Mutational analysis of a minibinder against methyltransferase E

The target is ribosomal RNA large subunit methyltransferase E from Francisella tularensis subsp. holarctica.

Target sequence: MSKGSSTKKWLHEHTSDYYVIQANKLGYRSRASFKILEIQDKYQLFKPNMFVVDLGASPGGWSEQVIKYIGKNGKLIALDLLEMAPIAGVEFIQGDFSSDETYQKLNTLVNNQKIDCVISDMAPNLSGNKTSDQAKSIYLLELALDFANTNLNKNGSFVAKVFQGQGSDEYLKLVRESFNKVIQFKPKSSRAKSREFYVIATEFKG

Starting binder sequence: RRRKSLRITRENAEGNKYDLLVLEGTVEQINDEVIINVLEYFDDDVIVVKIKASEYTEEFLEKLKKHSKEDNINIALVKYEDEEEQ

The predicted pose of the binder on its target:
């Protein structure tokens, strides 16, 4: 029964963010697309025929770009707590990655095939408590790395959004134990004041 | 009850074109500290602040505009009527 609220009203008031404006102009699902495009431009992670898993995929800004690089003969599984409008060629699981039920659904779709790249743009559900929110973010990262350690092909890659803070340095050490090359990357399309950066790990040791 | 009713949720809007973080609560609950803390973790498309229309002031809108400009992020204000009916 709520009247007077609509996405068009707030867009009318706040359209100054360059990356939001460009995403709308290009028909992208979100400004997050520019982050993965920057990563692809610099590191060339996605190639034809790859099997990719996208964690924290909704609304699909990363998946819609990645599917273009891996092509028709690639495989892309996307997972998020929120709905995602369908993307041709992308299989989607709606669920909480930290729940056993969702994790098992993902394992079933993976079906013991080795994955070429795991990408994660997951963020915790914010509570407003920095210590709790940071701990949740690190826990999600640990689950993502565990999934990657179990399922990646030798020489596979892992990309994850990390929030600088308590536990993040220890997490990077864990990533370096599993991958020969580990880089920290802050996209230009990320706000400078955001705590986020991306770990880009390549050459999975197996 | 209202002292603890600040809600922070993620949503999709406009047919999944926008990834939103929605802050719903009172003007007192959505203070500068909360906004700053949220902005350290949120770098998606839009923050939507939802308050009752009866709590709206120009001062609150200007505070949101200041954060939006200083942190280079879209912040939208949505006012809703507090009646419920029926």

All structures and binding effects here are model predictions, and experiments might show otherwise.

Variant 1 introduces N37W in the binder's first helix, where asparagine only grazes target G128 and K130. The modelled interface improves, and this variant becomes the incumbent, the design on which subsequent mutations are made. W37 lies against target G128, K130 and D133, probably covering surface that the smaller asparagine cannot. The binder also shifts, gaining a salt bridge from its R10 to target D80 and losing one from its E40 to target K130.

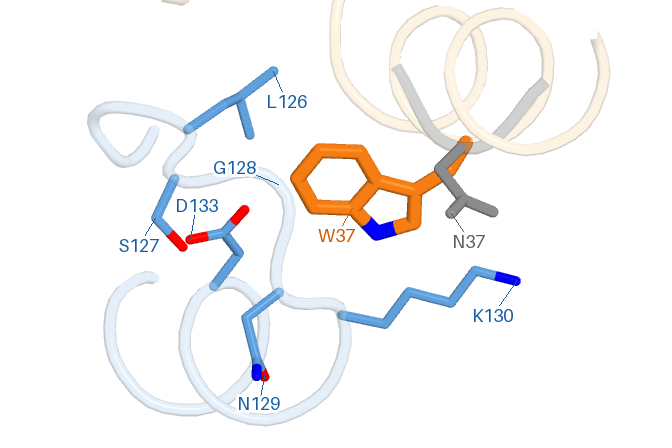
N37W, with the old side chain in gray, the new one in orange, and target residues including G128, K130 and D133 in blue. In every panel, a dashed line is a polar contact in that particular model; some don't hold up in repeat predictions, and the text doesn't count them.

Variant 2, E14G+I36E, changes a loop residue and a first-helix residue, neither in steady contact with the target. Predicted affinity is essentially unchanged, and the incumbent stays. G14 and E36 merely brush target N24 and K193, respectively, perhaps too lightly to matter.

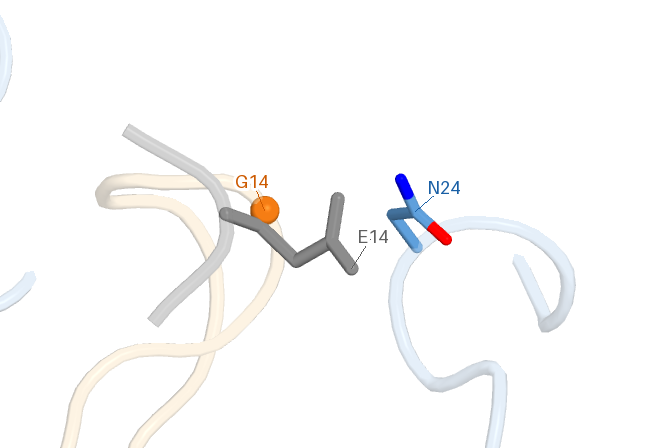
E14G beside target N24.

In variant 3, R10L replaces a first-strand arginine that pairs with target D80 and rests on L82. It ranks far worse and is discarded. The model cannot place this binder reliably, so the new contacts are unknown, and the loss of a long, charged side chain is only a possible cause.

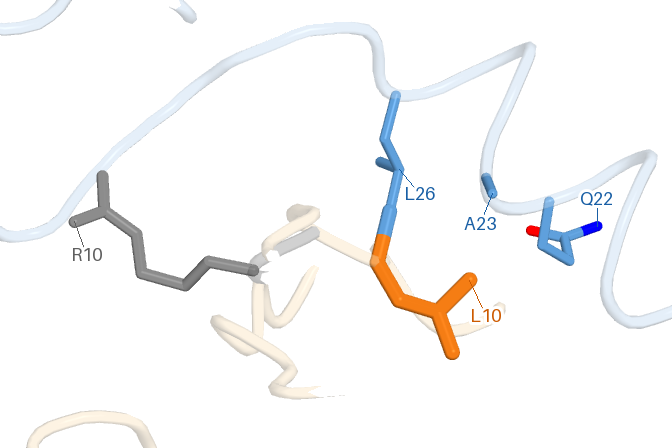
R10L, with the old binder overlaid on the new pose, near target Q22, A23 and L26.

Variant 4, R10Y+N12V, replaces the same arginine and a loop asparagine that touches target L82 and hydrogen-bonds to the E83 backbone. It comes out behind in the prediction. Y10 bonds to the backbone of target P124, while V12 meets P59. Losing either of the original polar interactions could contribute.

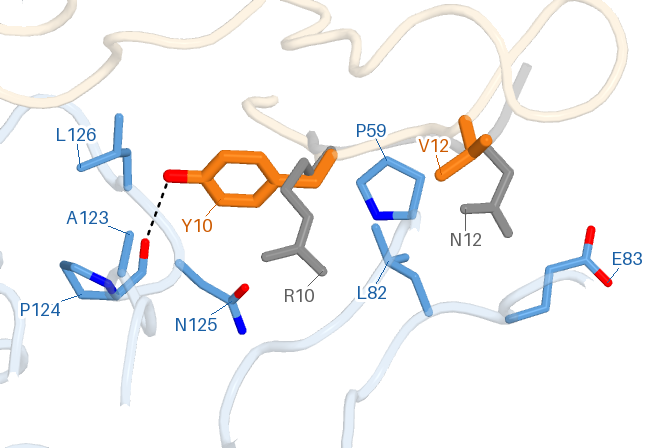
R10Y+N12V among target P59, L82, E83 and P124.

Variant 5 carries D43G. This loop aspartate forms salt bridges with target R31, K35 and R191 and contacts S190, S194 and the similarly charged E196. Predicted affinity falls. Glycine retains only a backbone hydrogen bond to target R31, suggesting that a carboxylate suits this basic cluster despite the nearby acid.

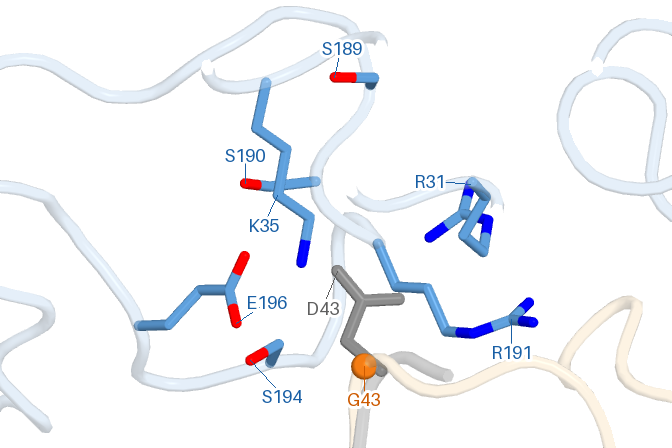
D43G with target R31, K35, R191 and E196.

Variant 6, N12K+Y80E, changes the asparagine beside target L82 and E83, together with a fourth-strand tyrosine that lacks stable contacts. The modelled interface deteriorates. K12 forms a salt bridge with target E83 in place of the backbone hydrogen bond, and binder E80 finds no steady partner. The exposed charge pair may be a poor substitute, although an indirect effect of Y80E is also possible.

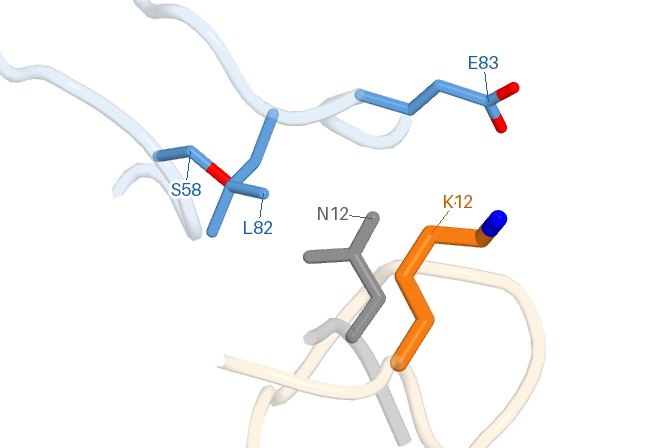
N12K near target S58, L82 and E83.

Variant 7 combines I8M+L21V+W37E. Binder strand residues I8 and L21 touch target L126, the latter faintly, while W37 covers target G128, K130 and D133. This variant is expected to be a weaker binder. M8 reaches target L126 and S127, V21 loses contact, and E37 sits close to target D133. Repulsion between the two acids is plausible, but its effect is not isolated.

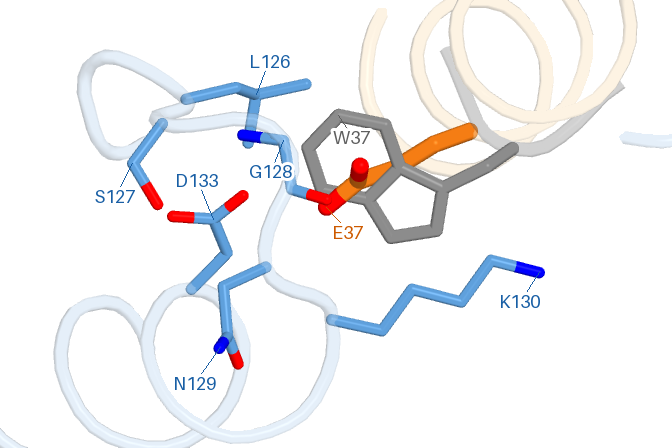
W37E beside target L126, G128, K130 and D133.

In variant 8, N74A shortens a loop residue that skims target H14 through D17 and V20. It ranks worse, leaving N37W as the incumbent. A74 meets target W10 in a shifted pose, where binder R10 loses target D80 and L82, and binder N12 loses its bond to target E83. These distant losses may matter more than the local change.

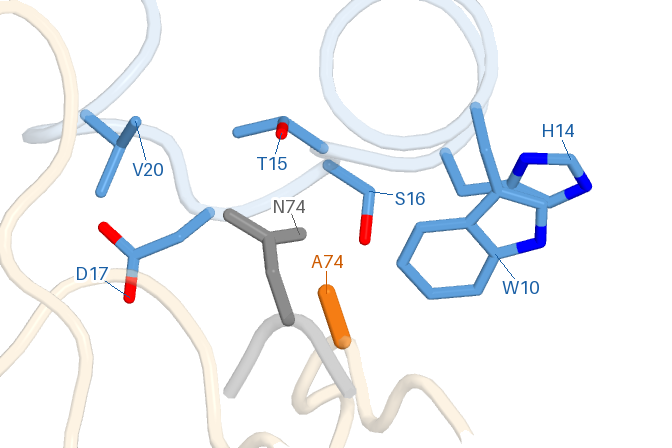
N74A near target W10, H14 through D17, and V20.

Variant 9 is I36E+D44G. I36 has no lasting target contact, and loop residue D44 lightly touches target R31 and R191. Predicted affinity rises, and both mutations enter the incumbent. E36 forms a salt bridge with target K193, and the G44 backbone hydrogen-bonds to target R191. Glycine may help the loop settle against the target. I36E brought no gain alongside E14G, but neither mutation is tested alone.

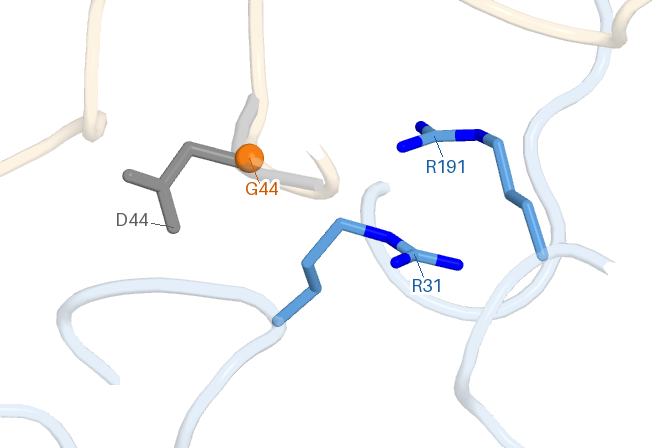
D44G with target R31 and R191.

Variant 10, G44W+N74Q, replaces that glycine, bonded to target R191, and the asparagine now resting against target H14. The prediction puts it behind the incumbent. W44 keeps the backbone bond, and Q74 bonds to the backbones of target W10, L11 and T15. Binder N12 and W37 lose contacts as the pose moves, which may outweigh these additions.

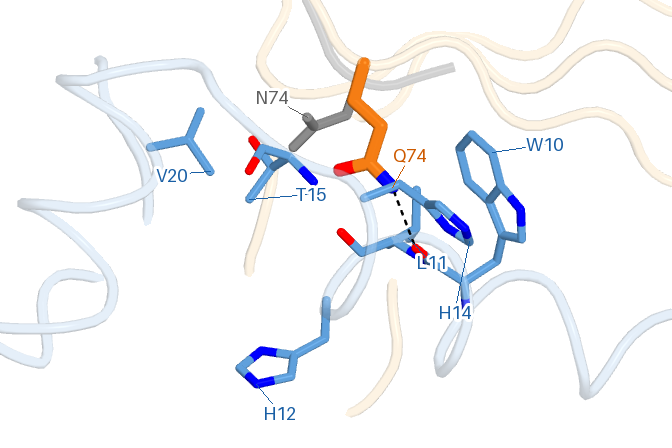
N74Q among target W10, L11, H14 and T15.

Variant 11 pairs W37N+K79L. W37 now touches target L126, G128, K130 and D133, while fourth-strand K79 grazes target T7. The ranking hardly moves, and neither mutation is kept. N37 touches target K130 and bonds to the G128 backbone; L79 pairs its backbone with that of target K9 and contacts L11. These interactions might offset removal of the tryptophan.

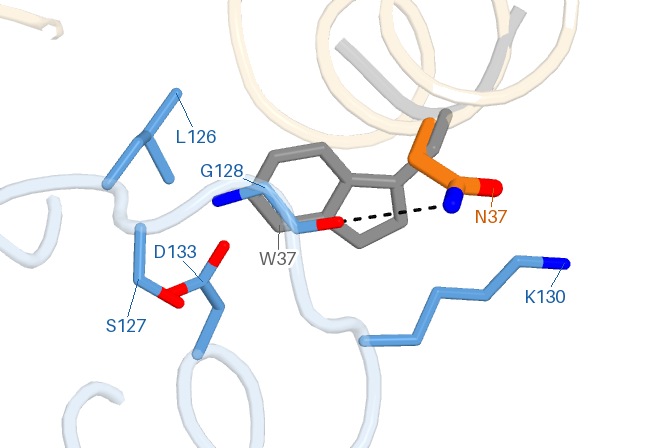
W37N near target L126, G128, K130 and D133.

In variant 12, L77A trims a fourth-strand leucine in marginal contact with target K9, W10 and L11. The modelled interface is about as good as before, and the incumbent stands. A77 has no steady partner, suggesting that the leucine's contacts contribute little.

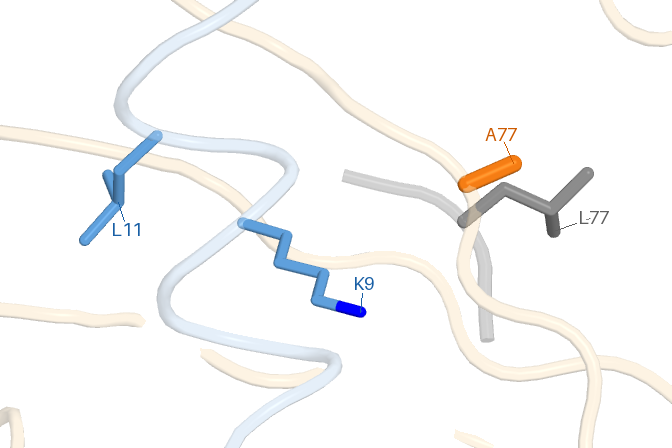
L77A beside target K9 and L11.

Variant 13 introduces R10M, where the incumbent's arginine only brushes target L82. Weaker binding is predicted. M10 lightly touches target L82 and N125, and binder W37 loses target D133. The local contacts do not explain the decline: the salt bridge to target D80 is already absent, so it cannot fully account for the preference for arginine.

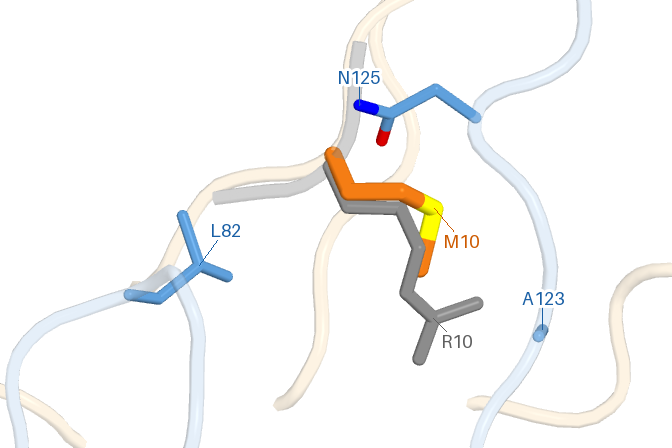
R10M with target L82, A123 and N125.

Variant 14, I8V+W37E+K79V, alters the residues touching target L126, the patch around K130 and, faintly, T7. It probably ranks worse and is not retained. V8 still meets target L126, and V79 gains a backbone bond to target K9 and contact with L11. E37 keeps contact with target K130 but again approaches D133, consistent with charge repulsion.

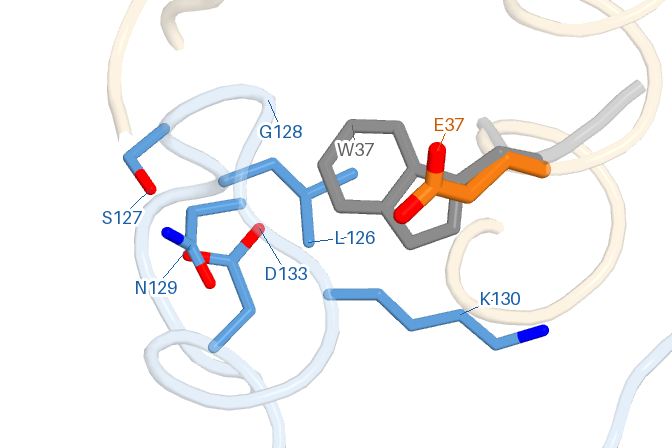
W37E near target G128, K130 and D133.

Variant 15 is N12I+E36Y+D71Y. N12 bonds to target S58 and the E83 backbone and touches P59, while binder E36 and second-helix D71 both form salt bridges with target K193. Predicted affinity stays about level, so the incumbent remains. I12 nestles against target S58, P59 and L82, Y36 disengages, and Y71 lies along target K193. Added nonpolar contact may compensate for the lost polar interactions.

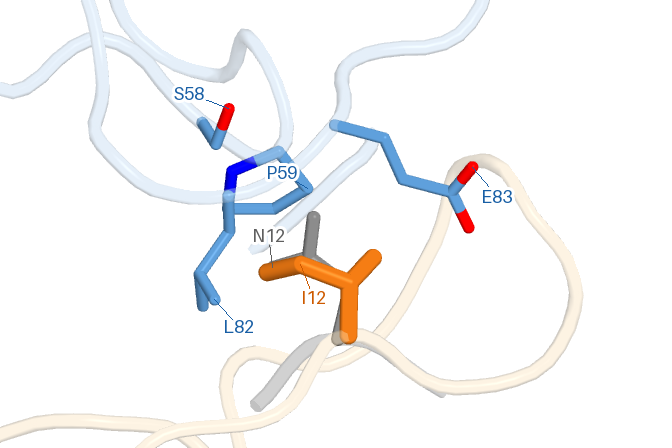
N12I among target S58, P59, L82 and E83.

Variant 16, L77D, replaces the leucine that skims target K9 through L11. It ranks roughly even with the incumbent and is not adopted. Like alanine, aspartate makes no persistent contact, implying a tolerant position at the edge of the interface.

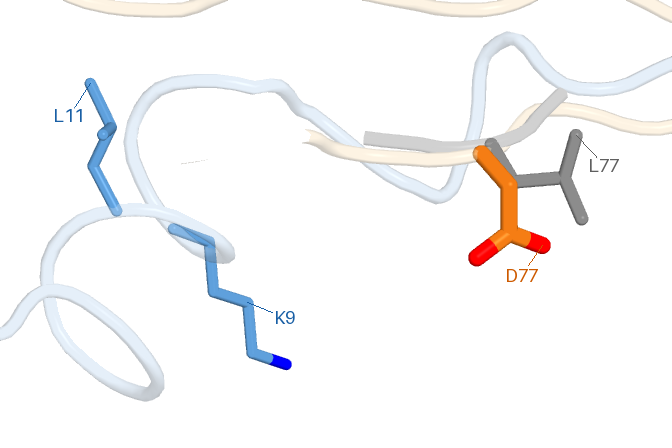
L77D beside target K9 and L11.

Variant 17 combines L20I+Y41H+K79I. Second-strand L20 has no steady target partner, first-helix Y41 contacts target L126, F163 and R195 and hydrogen-bonds to Q134, and binder K79 grazes target T7. It comes out ahead in the prediction and becomes the incumbent. I20 remains unengaged, H41 retains target L126 and F163, and I79 brushes target T7 and K8. Elsewhere, binder E33 gains a salt bridge to target K130, and W37 bonds to target D133 while losing L126 and G128. The smaller ring may let the helix make these polar contacts, but no single mutation can be credited.

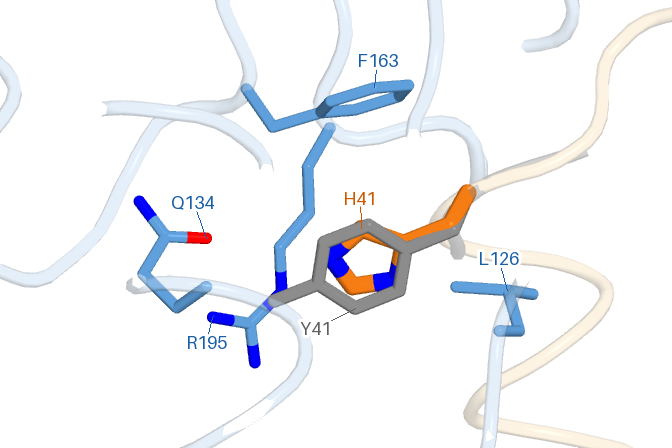
Y41H with target L126, Q134, F163 and R195.

The best design overall is variant 17, which carries L20I+I36E+N37W+Y41H+D44G+K79I. It ranks far better than the start, and its interface is predicted with confidence.

Final binder sequence: RRRKSLRITRENAEGNKYDILVLEGTVEQINDEVIEWVLEHFDGDVIVVKIKASEYTEEFLEKLKKHSKEDNINIALVIYEDEEEQ

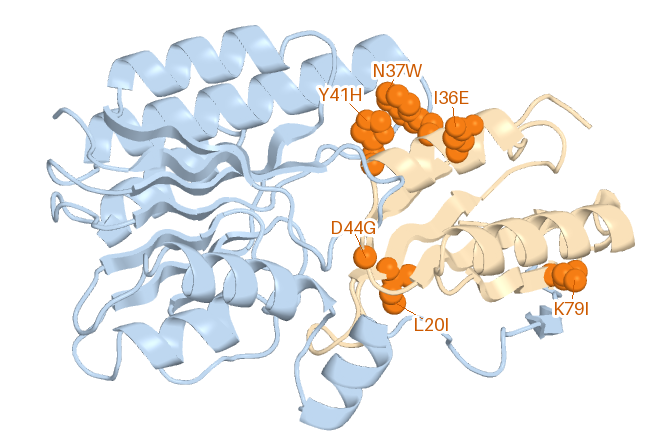
The final complex, with the target in pale blue, the binder in pale orange, and side chains that differ from the start as orange spheres.

Against this target, the predictions favor aspartate at binder position 43, facing target R31, K35 and R191; tryptophan at 37, against target K130 and D133; and arginine at 10, near target L82. Single mutations support each preference. Glycine at 44 beside target R191, glutamate at 36, histidine at 41 against target L126 and F163, and isoleucines at 20 and 79 are favored only as parts of combinations. The modelled interface also rests on nonpolar I8 against target L126, acidic E40 and D71 paired with target R195 and K193, and N12 bonded to target S58 and the E83 backbone, although positions 12, 36 and 71 tolerate a joint replacement. Binder position 77 accepts a small or acidic residue. The predictions argue against removing the D43 side chain or replacing R10 with a hydrophobic one and, less firmly, against an acid at position 37 next to target D133.